The target is a peptidyl-prolyl cis-trans isomerase.

Target sequence: MAESTRIGQESRVTLHFALKLEDGNVVDSTFDKQPASFKVGDGNLLPGFEQALFGLKAGDKRTLSILPEQGFGQPNPQNVQIMPRDQFQDMELAEGLLVIFNDAAKTELPGVVKAFDEQQVTVDFNHPLAGKTLAFEVEIIDVQPA

Starting antibody Fv, numbered sequentially along its heavy (H:) and light (L:) chains: VH: QVQLQESGPGLVAPSQSLSITCTVSGFFYFMLTINWVRQPPGKGLEWLGMIDSFDLLFYNSALKSRLSISKDNSKSQVFLKMNSLHTDDTARYYCARTTDYGDVYWGQGTTLTVSS VL: DIVLTQSPASLSASVGETVTITCRASGNVNKKLAWYQQKQGKSPQLLVYYADVLEDGVPSRFSGSGSGTQYSLKINSLQPDDFGSYYCQHRFIAPWTFGGGTKLEIK

The two are predicted to dock like this:
């Protein structure tokens, strides 16, 4: 039997997909337009979504459940950080301003200013989809090895 | 790979409104963050605004009252709208995609001329 | 809004020279600073992000440095292809303002 290439690290993948909330609302879909392409690990798709695709091959059709731990994380009160005002120095702050930090891996960590005074700034780093389970409907079109 | 292409009207009269479209192909729209940037002839780059994957919006402070950014995921398009145009709005308009690592990918840009 | 001031506004140099372009921020941008190159008639291209991380495919003769409010782009051993305009941009606190640009011309 000829072995079909299965998705793994460094695979180049072309697929149709739909991403849906639990209530059925479609967040994003390619089924009526051009399929998406990416290389596993290139940063164009979250790692948990990539891992859910591992082992699939061209022709496969699946609806994958993406738990918060695989997707956008759980909402966490500890992701609301109170920081010393002096980290922001003389900058003009307002509620709702977007601030972007980087983690040790140089990945961007966006947060929104929720409150501030002369001593402290409160920044909320929770993602809007934190805590949500998503349905990731896929149709794998092509898989090329690394 | 991922391609960004701006399209717009080219020429618009003062006091009218502008709509420029950024068409994005081959990508996951729920991962898409788009920035709009313009460049007047012979001048530097000016950031106009952004829309993130979840429709969180930020605008250039001086232009905020005249700008709106929106998406149509079904058409793979992001829109920049600007009203109350004047000749200083003549520029090349770019859409640019950002990644979680800070990488930025630019479209080719489209020229808008505001003239009577 | 954070204002970025680039210096110099224009610069003439010969192939093989080393040049440095500076970008001063009106407030701490916490290394959230990028450098772009724009050749005549082309879209800008990212060179450096997070102050000192080279974008993939950028030659090692480019280097970024800085923290807080002071940042620099250094180009060692200028090549003919390096002439064009250079812009800094911060991405710390919205809006994501650009510097005024530096035009690098062949002497």
């Amino acid at each position: 039997m000829a072995e079909s290439t299965r998705i793994g690290q460094e695979s180049r993948v072309t697929l149709h997909f739909a991403l849906k909330l639990e209530d059925g609302n479609v967040v994003d879909s390619t089924f009526d337009k051009q399929p998406a392409s990416f290389k596993v690990g290139d940063g164009n798709l979250l790692p948990g979504f990539e891992q859910a695709l591992f082992g699939l091959k061209a022709g496969d059709k699946r609806t994958l459940s993406i738990l918060p731990e695989q997707g956008f994380g759980q909402p966490n009160p500890q992701n609301v950080q109170i920081m010393p005002r002096d980290q922001f120095q003389d900058m003009e702050l307002a509620e709702g301003l977007l601030v972007i930090f980087n983690d040790a891996a140089k990945t961007e960590l966006p947060g929104v200013v929720k409150a501030f005074d002369e001593q402290q700034v409160t920044v909320d780093f929770n993602h809007p989809l934190a805590g949500k389970t998503l349905a990731f409907e896929v149709e794998i079109i092509d898989v090329q090895p690394a | 790979q991922v391609q960004l292409q701006e399209s717009g009207p080219g020429l618009v009269a003062p006091s009218q409104s502008l709509s420029i479209t950024c068409t994005v192909s081959g990508f996951f729209y729920f991962m898409l963050t788009i920035n709009w940037v313009r460049q007047p002839p012979g001048k530097g780059l000016e950031w106009l605004g952004m829309i993130d994957s979840f429709d969180l919006l930020f605008y250039n402070s001086a232009l905020k009252s005249r700008l709106s950014i929106s998406k149509d995921n079904s058409k793979s398009q992001v829109f920049l709208k600007m009203n109350s145009l004047h000749t200083d709005d003549t520029a090349r308009y770019y859409c640019a995609r950002t990644t979680d690592y800070g990488d930025v990918y630019w479209g080719q840009g489209t020229t808008l001329t505001v003239s009577s | 809004d954070i204002v970025l001031t680039q210096s110099p506004a224009s610069l003439s140099a010969s192939v093989g020279e080393t040049v440095t372009i500076t970008c001063r921020a009106s407030g701490n941008v916490n290394k959230k600073l990028a450098w772009y190159q724009q050749k005549q008639g082309k879209s800008p291209q990212l060179l450096v992000y997070y102050a000192d991380v080279l974008e993939d495919g950028v030659p090692s003769r480019f280097s970024g440095s800085g923290s807080g409010t002071q940042y620099s782009l250094k180009i060692n051993s200028l090549q003919p292809d390096d002439f064009g305009s250079y812009y800094c941009q911060h991405r710390f606190i919205a809006p994501w303002t650009f510097g005024g640009g530096t035009k690098l011309e062949i002497k």

All structures and binding changes here are predicted, not measured.

## Mutant 1

Problem: Would H:Gly26Ser + H:Met31Asp + H:Asp100Gln + H:Tyr101Arg hurt the binder's grip?

Solution: Yes, predicted binding weakens, so the starting design remains the current lead. Originally, H:Met31 rests against target Leu46 and H:Tyr101 against target Thr107. A charge beside leucine may be unfavourable, but the mutant cannot be placed reliably, leaving the cause open.

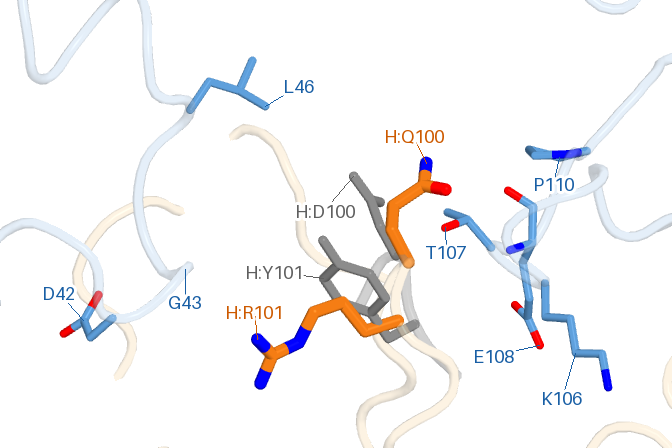
H:Asp100Gln + H:Tyr101Arg near target Thr107 and Glu108, with old side chains gray, new ones orange and target residues blue. Here and below, any dashes link polar atoms that lie close in one sampled model; some don't hold up in repeat predictions, and the text doesn't count them.

## Mutant 2

Problem: Is H:Met31Tyr + L:Tyr50Leu + L:Arg91Tyr + L:Phe92Val worth keeping?

Solution: No, predicted binding declines sharply. In the current lead, L:Arg91 forms a salt bridge with target Glu108, and L:Phe92 nestles among target Phe88, Met91, Val99 and Phe101. Removing that charge and shrinking that side chain could both cost binding, though there is no dependable model of the new contacts.

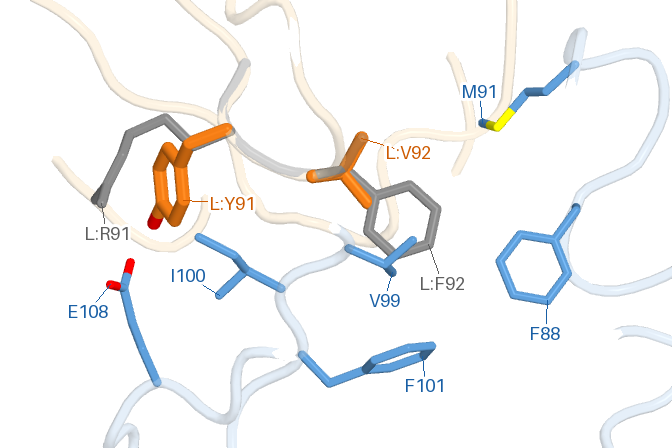
L:Phe92Val + L:Arg91Tyr, overlaid on the earlier pose, near target Phe88, Phe101 and Glu108.

## Mutant 3

Problem: What is the binding consequence of H:Tyr29Leu + H:Phe54Trp + H:Phe58Asn + L:Phe92Asp?

Solution: Greatly reduced binding is predicted. Polar side chains replace H:Phe58, which covers target Gly96 to Leu98, and L:Phe92 in its hydrophobic patch. Lost nonpolar packing is a plausible cause, but the mutant's position on the target is uncertain.

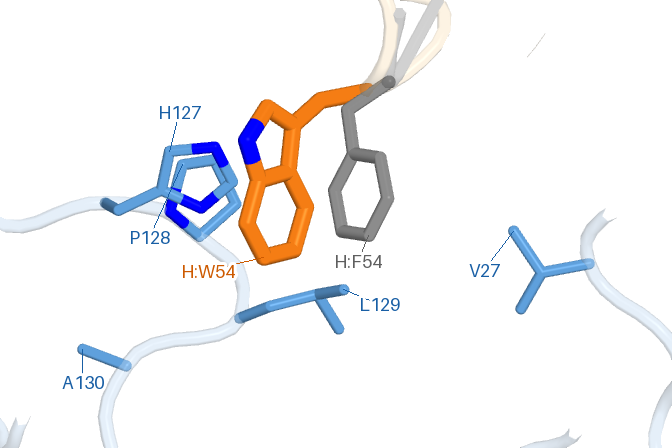
H:Phe54Trp, overlaid on the earlier pose, near target His127, Pro128 and Leu129.

## Mutant 4

Problem: Does H:Asp100Leu + H:Tyr101Lys make this a weaker binder?

Solution: No, it is predicted to be far stronger, and it becomes the current lead. In CDR-H3, H:Leu100 keeps the aspartate's backbone hydrogen bond to target Glu108, adds one to target Gly43, and packs against target Gly43 and Leu46. H:Lys101 lies against target Asp42, whereas the tyrosine meets target Thr107.

Leucine probably suits this nonpolar spot better than an acid, while lysine may complement the nearby negative charge. Neither swap is tested alone, so the gain belongs to the pair.

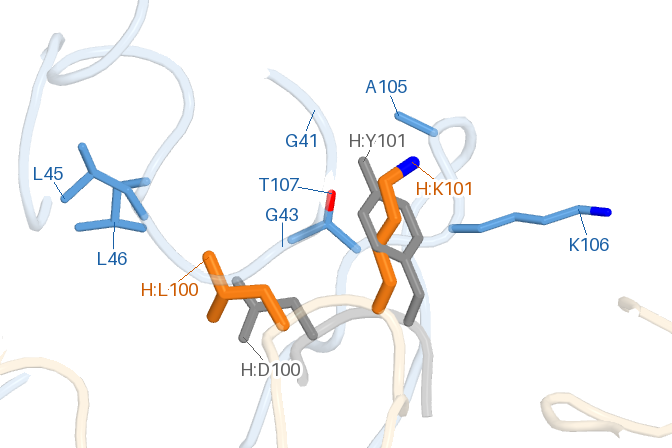
H:Asp100Leu + H:Tyr101Lys near target Gly43, Leu46 and Thr107.

## Mutant 5

Problem: Would H:Phe58Trp + L:Asp56Glu loosen the binder's hold?

Solution: No, predicted binding holds steady, and the current lead stays. H:Trp58 gains a hydrogen bond to the target's Gly96 backbone, but its packing narrows to target Leu98. The longer L:Glu56 turns a glancing contact with target Lys39 into a salt bridge. New polar contacts need not bring a net gain.

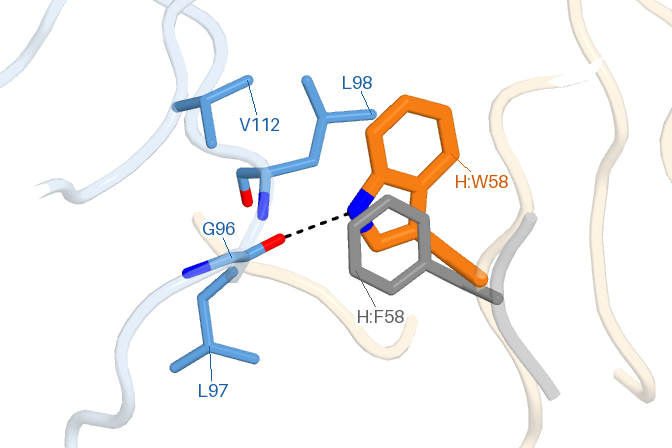
H:Phe58Trp beside target Gly96, Leu97 and Leu98.

## Mutant 6

Problem: Would H:Phe58Tyr + H:Thr99Asn + H:Asp103Asn + L:Lys32Gln be worth adopting?

Solution: Yes, predicted binding improves, making this the current lead. H:Tyr58 preserves the ring's packing and adds hydrogen bonds to the target backbone at Gly96 and Leu98. H:Asn99 keeps threonine's contact with target Gly43 and adds hydrogen bonds to target Asn44 and the Asp42 backbone.

L:Gln32 trades a salt bridge with target Glu108 for a bond to the target's Ile100 backbone, while H:Asn103 remains peripheral. Adding hydrogen bonds without sacrificing packing may explain the joint gain.

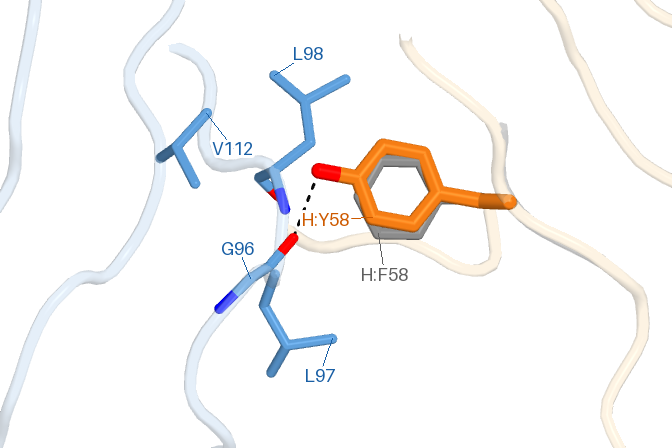
H:Phe58Tyr beside target Gly96, Leu97 and Leu98.

## Mutant 7

Problem: How does H:Tyr29Phe + H:Met31Ser + H:Tyr58Phe + L:Glu55Phe affect binding?

Solution: Predicted binding is reduced. The small H:Ser31 gives up methionine's packing against target Leu45 and Leu46, and H:Phe58 loses both of tyrosine's hydrogen bonds. These are the likeliest costs, since H:Phe29 retains the backbone bond to target Asp28 and neither residue at L:55 makes lasting contact.

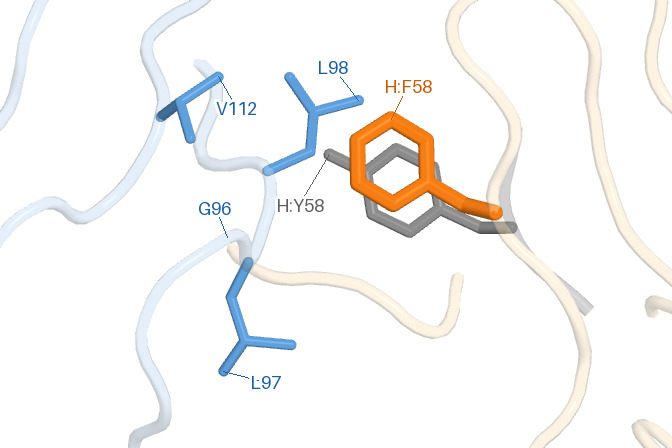
H:Tyr58Phe beside target Gly96, Leu97 and Leu98.

## Mutant 8

Problem: Is the binder weaker with H:Asp52Thr + H:Phe54Ala?

Solution: No, it is predicted to be about equivalent, and the current lead stays. H:Phe54 spans target His127, Pro128 and Leu129, whereas alanine reaches only the proline. H:Thr52 just grazes target Leu98, where aspartate has no stable contact. The large ring seems to contribute less than its contacts suggest.

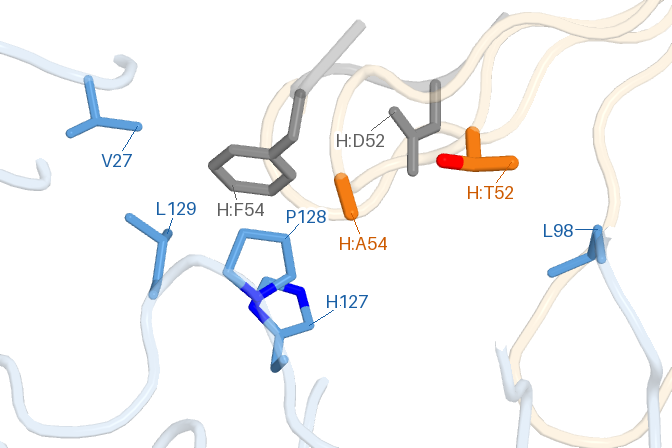
H:Phe54Ala + H:Asp52Thr near target Leu98 and Pro128.

## Mutant 9

Problem: Would H:Leu56Gln + H:Gly102Phe + H:Asn103Val + L:Arg91Lys hurt the grip on the target?

Solution: Yes, modelled binding weakens. H:Gln56 loses leucine's contact with target Leu98, and nearby H:Tyr58 lets go of target Gly96. H:Phe102 gains packing against target Glu108, and L:Lys91 maintains the salt bridge, so the losses along the target's Leu98 strand may be responsible.

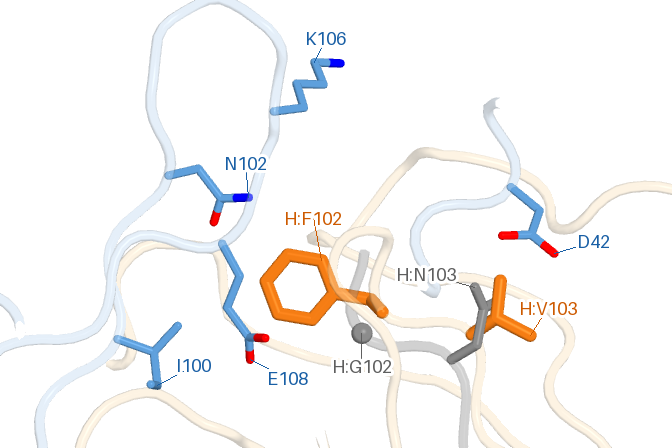
H:Gly102Phe + H:Asn103Val near target Asp42 and Glu108.

## Mutant 10

Problem: Does H:Tyr29Phe + H:Met31Ser + L:Val53Ile + L:Ala94Thr merit keeping?

Solution: No, computed binding falls steeply. L:Ile53 gains packing against target Lys106, and L:Thr94 adds a hydrogen bond to target Leu98. H:Ser31 bonds to the target's Asn44 backbone but again abandons target Leu45 and Leu46, and H:Phe30 also loses target Leu45. Both mutants carrying H:Ser31 fare poorly, suggesting this leucine patch matters, although both also carry H:Phe29.

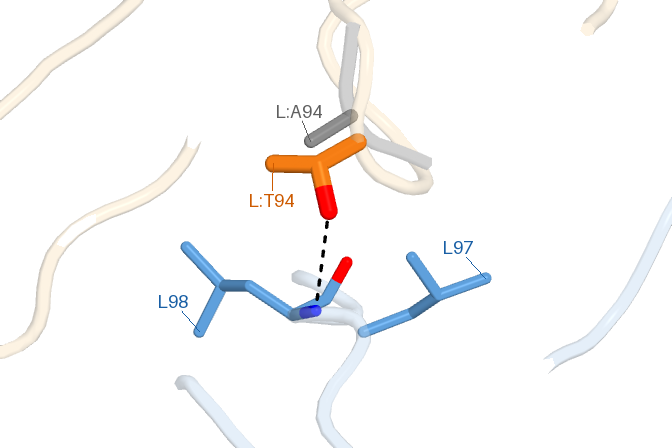
L:Ala94Thr beside target Leu97 and Leu98.

## Mutant 11

Problem: What does H:Phe28Trp + H:Met31Leu + H:Met50Asn + H:Asn103Lys do to binding?

Solution: Predicted binding is much reduced. H:Phe28 occupies a pocket formed by target Leu15, Phe17, Ala36, Phe38 and Leu45. Tryptophan stays there but exchanges target Ala36 for Asn44, while H:Leu31 and H:Phe30 lack the earlier contacts with target Leu45. The other two swaps remove only faint contacts. The bulkier ring may disturb how CDR-H1 sits, though its effect is not isolated.

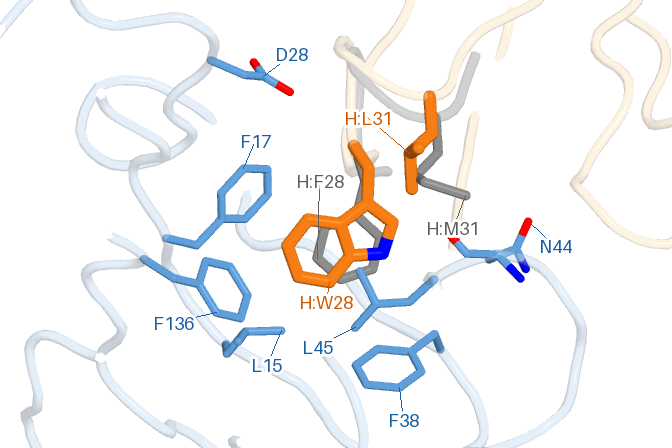
H:Phe28Trp + H:Met31Leu near target Phe17, Phe38 and Leu45.

## Mutant 12

Problem: Does H:Asn103Lys + L:Ala94Thr give a weaker binder?

Solution: No, predicted binding is about the same, and neither swap is adopted. H:Lys103, like asparagine, only brushes target Asp42. L:Thr94 keeps alanine's backbone bond to target Leu98 and adds packing and another bond there, while some heavy-chain contacts slip. This suggests that other swaps drive the declines in mutants 10 and 11.

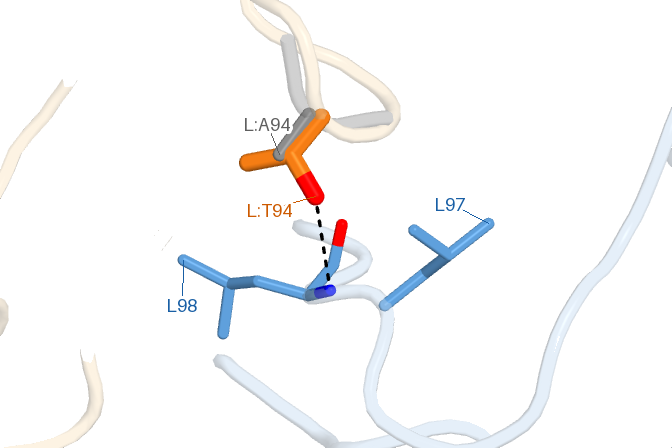
L:Ala94Thr next to target Leu97 and Leu98.

## Mutant 13

Problem: Would H:Gly26Asn + H:Phe28Trp + H:Tyr58Arg + L:Arg91Lys loosen the binder's grip?

Solution: Yes, much weaker binding is expected. H:Asn26 loses glycine's backbone bond to target Ser37, H:Arg58 leaves the target's Leu98 strand, and L:Lys91 this time misses target Glu108. H:Trp28 still occupies the pocket, again without target Ala36. With so many losses, no single swap can be blamed.

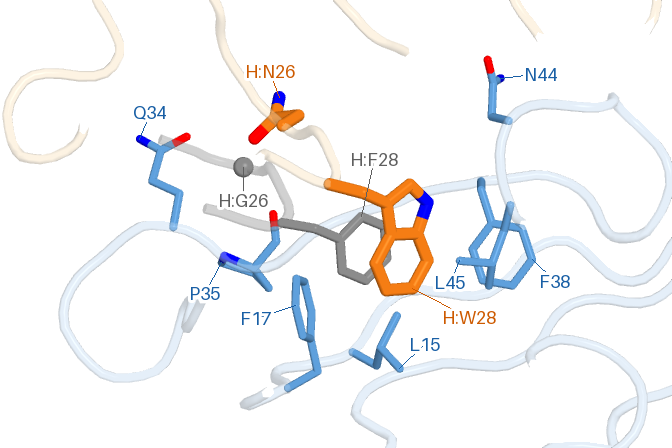
H:Phe28Trp + H:Gly26Asn near target Phe17, Pro35 and Phe38.

## Mutant 14

Problem: Is H:Tyr29Leu + H:Phe54Ala worth adopting?

Solution: Not especially; predicted binding barely changes, and the current lead stays. H:Leu29 keeps the bond to target Asp28, which comes from its backbone, and adds packing there. H:Ala54 again retains only target Pro128. Neither aromatic ring appears essential.

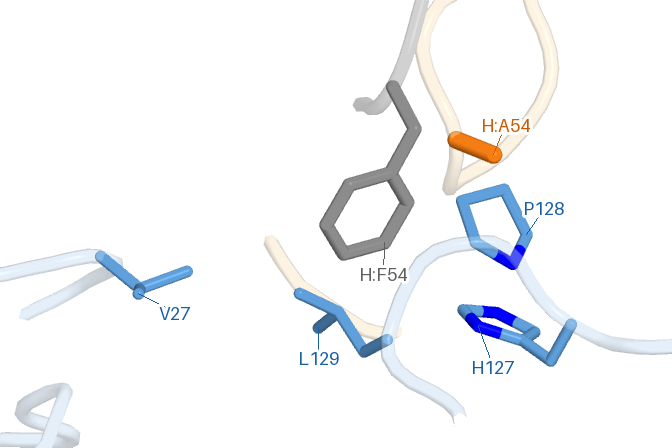
H:Phe54Ala near target His127, Pro128 and Leu129.

## The final design

The best design is mutant 6, predicted to bind far better than the start. It carries H:Phe58Tyr + H:Thr99Asn + H:Asp100Leu + H:Tyr101Lys + H:Asp103Asn + L:Lys32Gln.

Final sequence: VH: QVQLQESGPGLVAPSQSLSITCTVSGFFYFMLTINWVRQPPGKGLEWLGMIDSFDLLYYNSALKSRLSISKDNSKSQVFLKMNSLHTDDTARYYCARTNLKGNVYWGQGTTLTVSS VL: DIVLTQSPASLSASVGETVTITCRASGNVNKQLAWYQQKQGKSPQLLVYYADVLEDGVPSRFSGSGSGTQYSLKINSLQPDDFGSYYCQHRFIAPWTFGGGTKLEIK

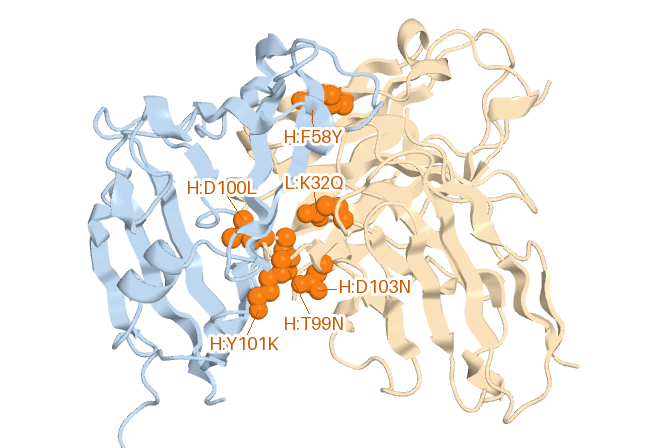
The final complex, with the target pale blue, the binder pale orange and side chains that differ from the start as orange spheres.

## What this target wants

The predictions favour hydrophobic anchors supported by hydrogen bonds to the target's backbone, although grouped swaps make each position's role an inference. H:Phe28, H:Phe30 and H:Met31 fill the nonpolar region around target Phe17, Leu45 and Leu46. L:Phe92 covers target Phe88 and Met91, and L:Arg91 supplies a positive partner for target Glu108.

Along the target's Leu98 strand, the models favour an aromatic ring that can also hydrogen-bond, as in H:Tyr58, with nonpolar H:Leu56 alongside. Facing the target's Gly41 to Leu46 loop, they favour polar H:Asn99, hydrophobic H:Leu100 and positive H:Lys101.

Positions H:29, H:54, H:103 and L:94 appear more forgiving. The predictions argue against enlarging H:Phe28, making H:Met31 small or charged, and removing the aromatic ring at H:58 or L:92.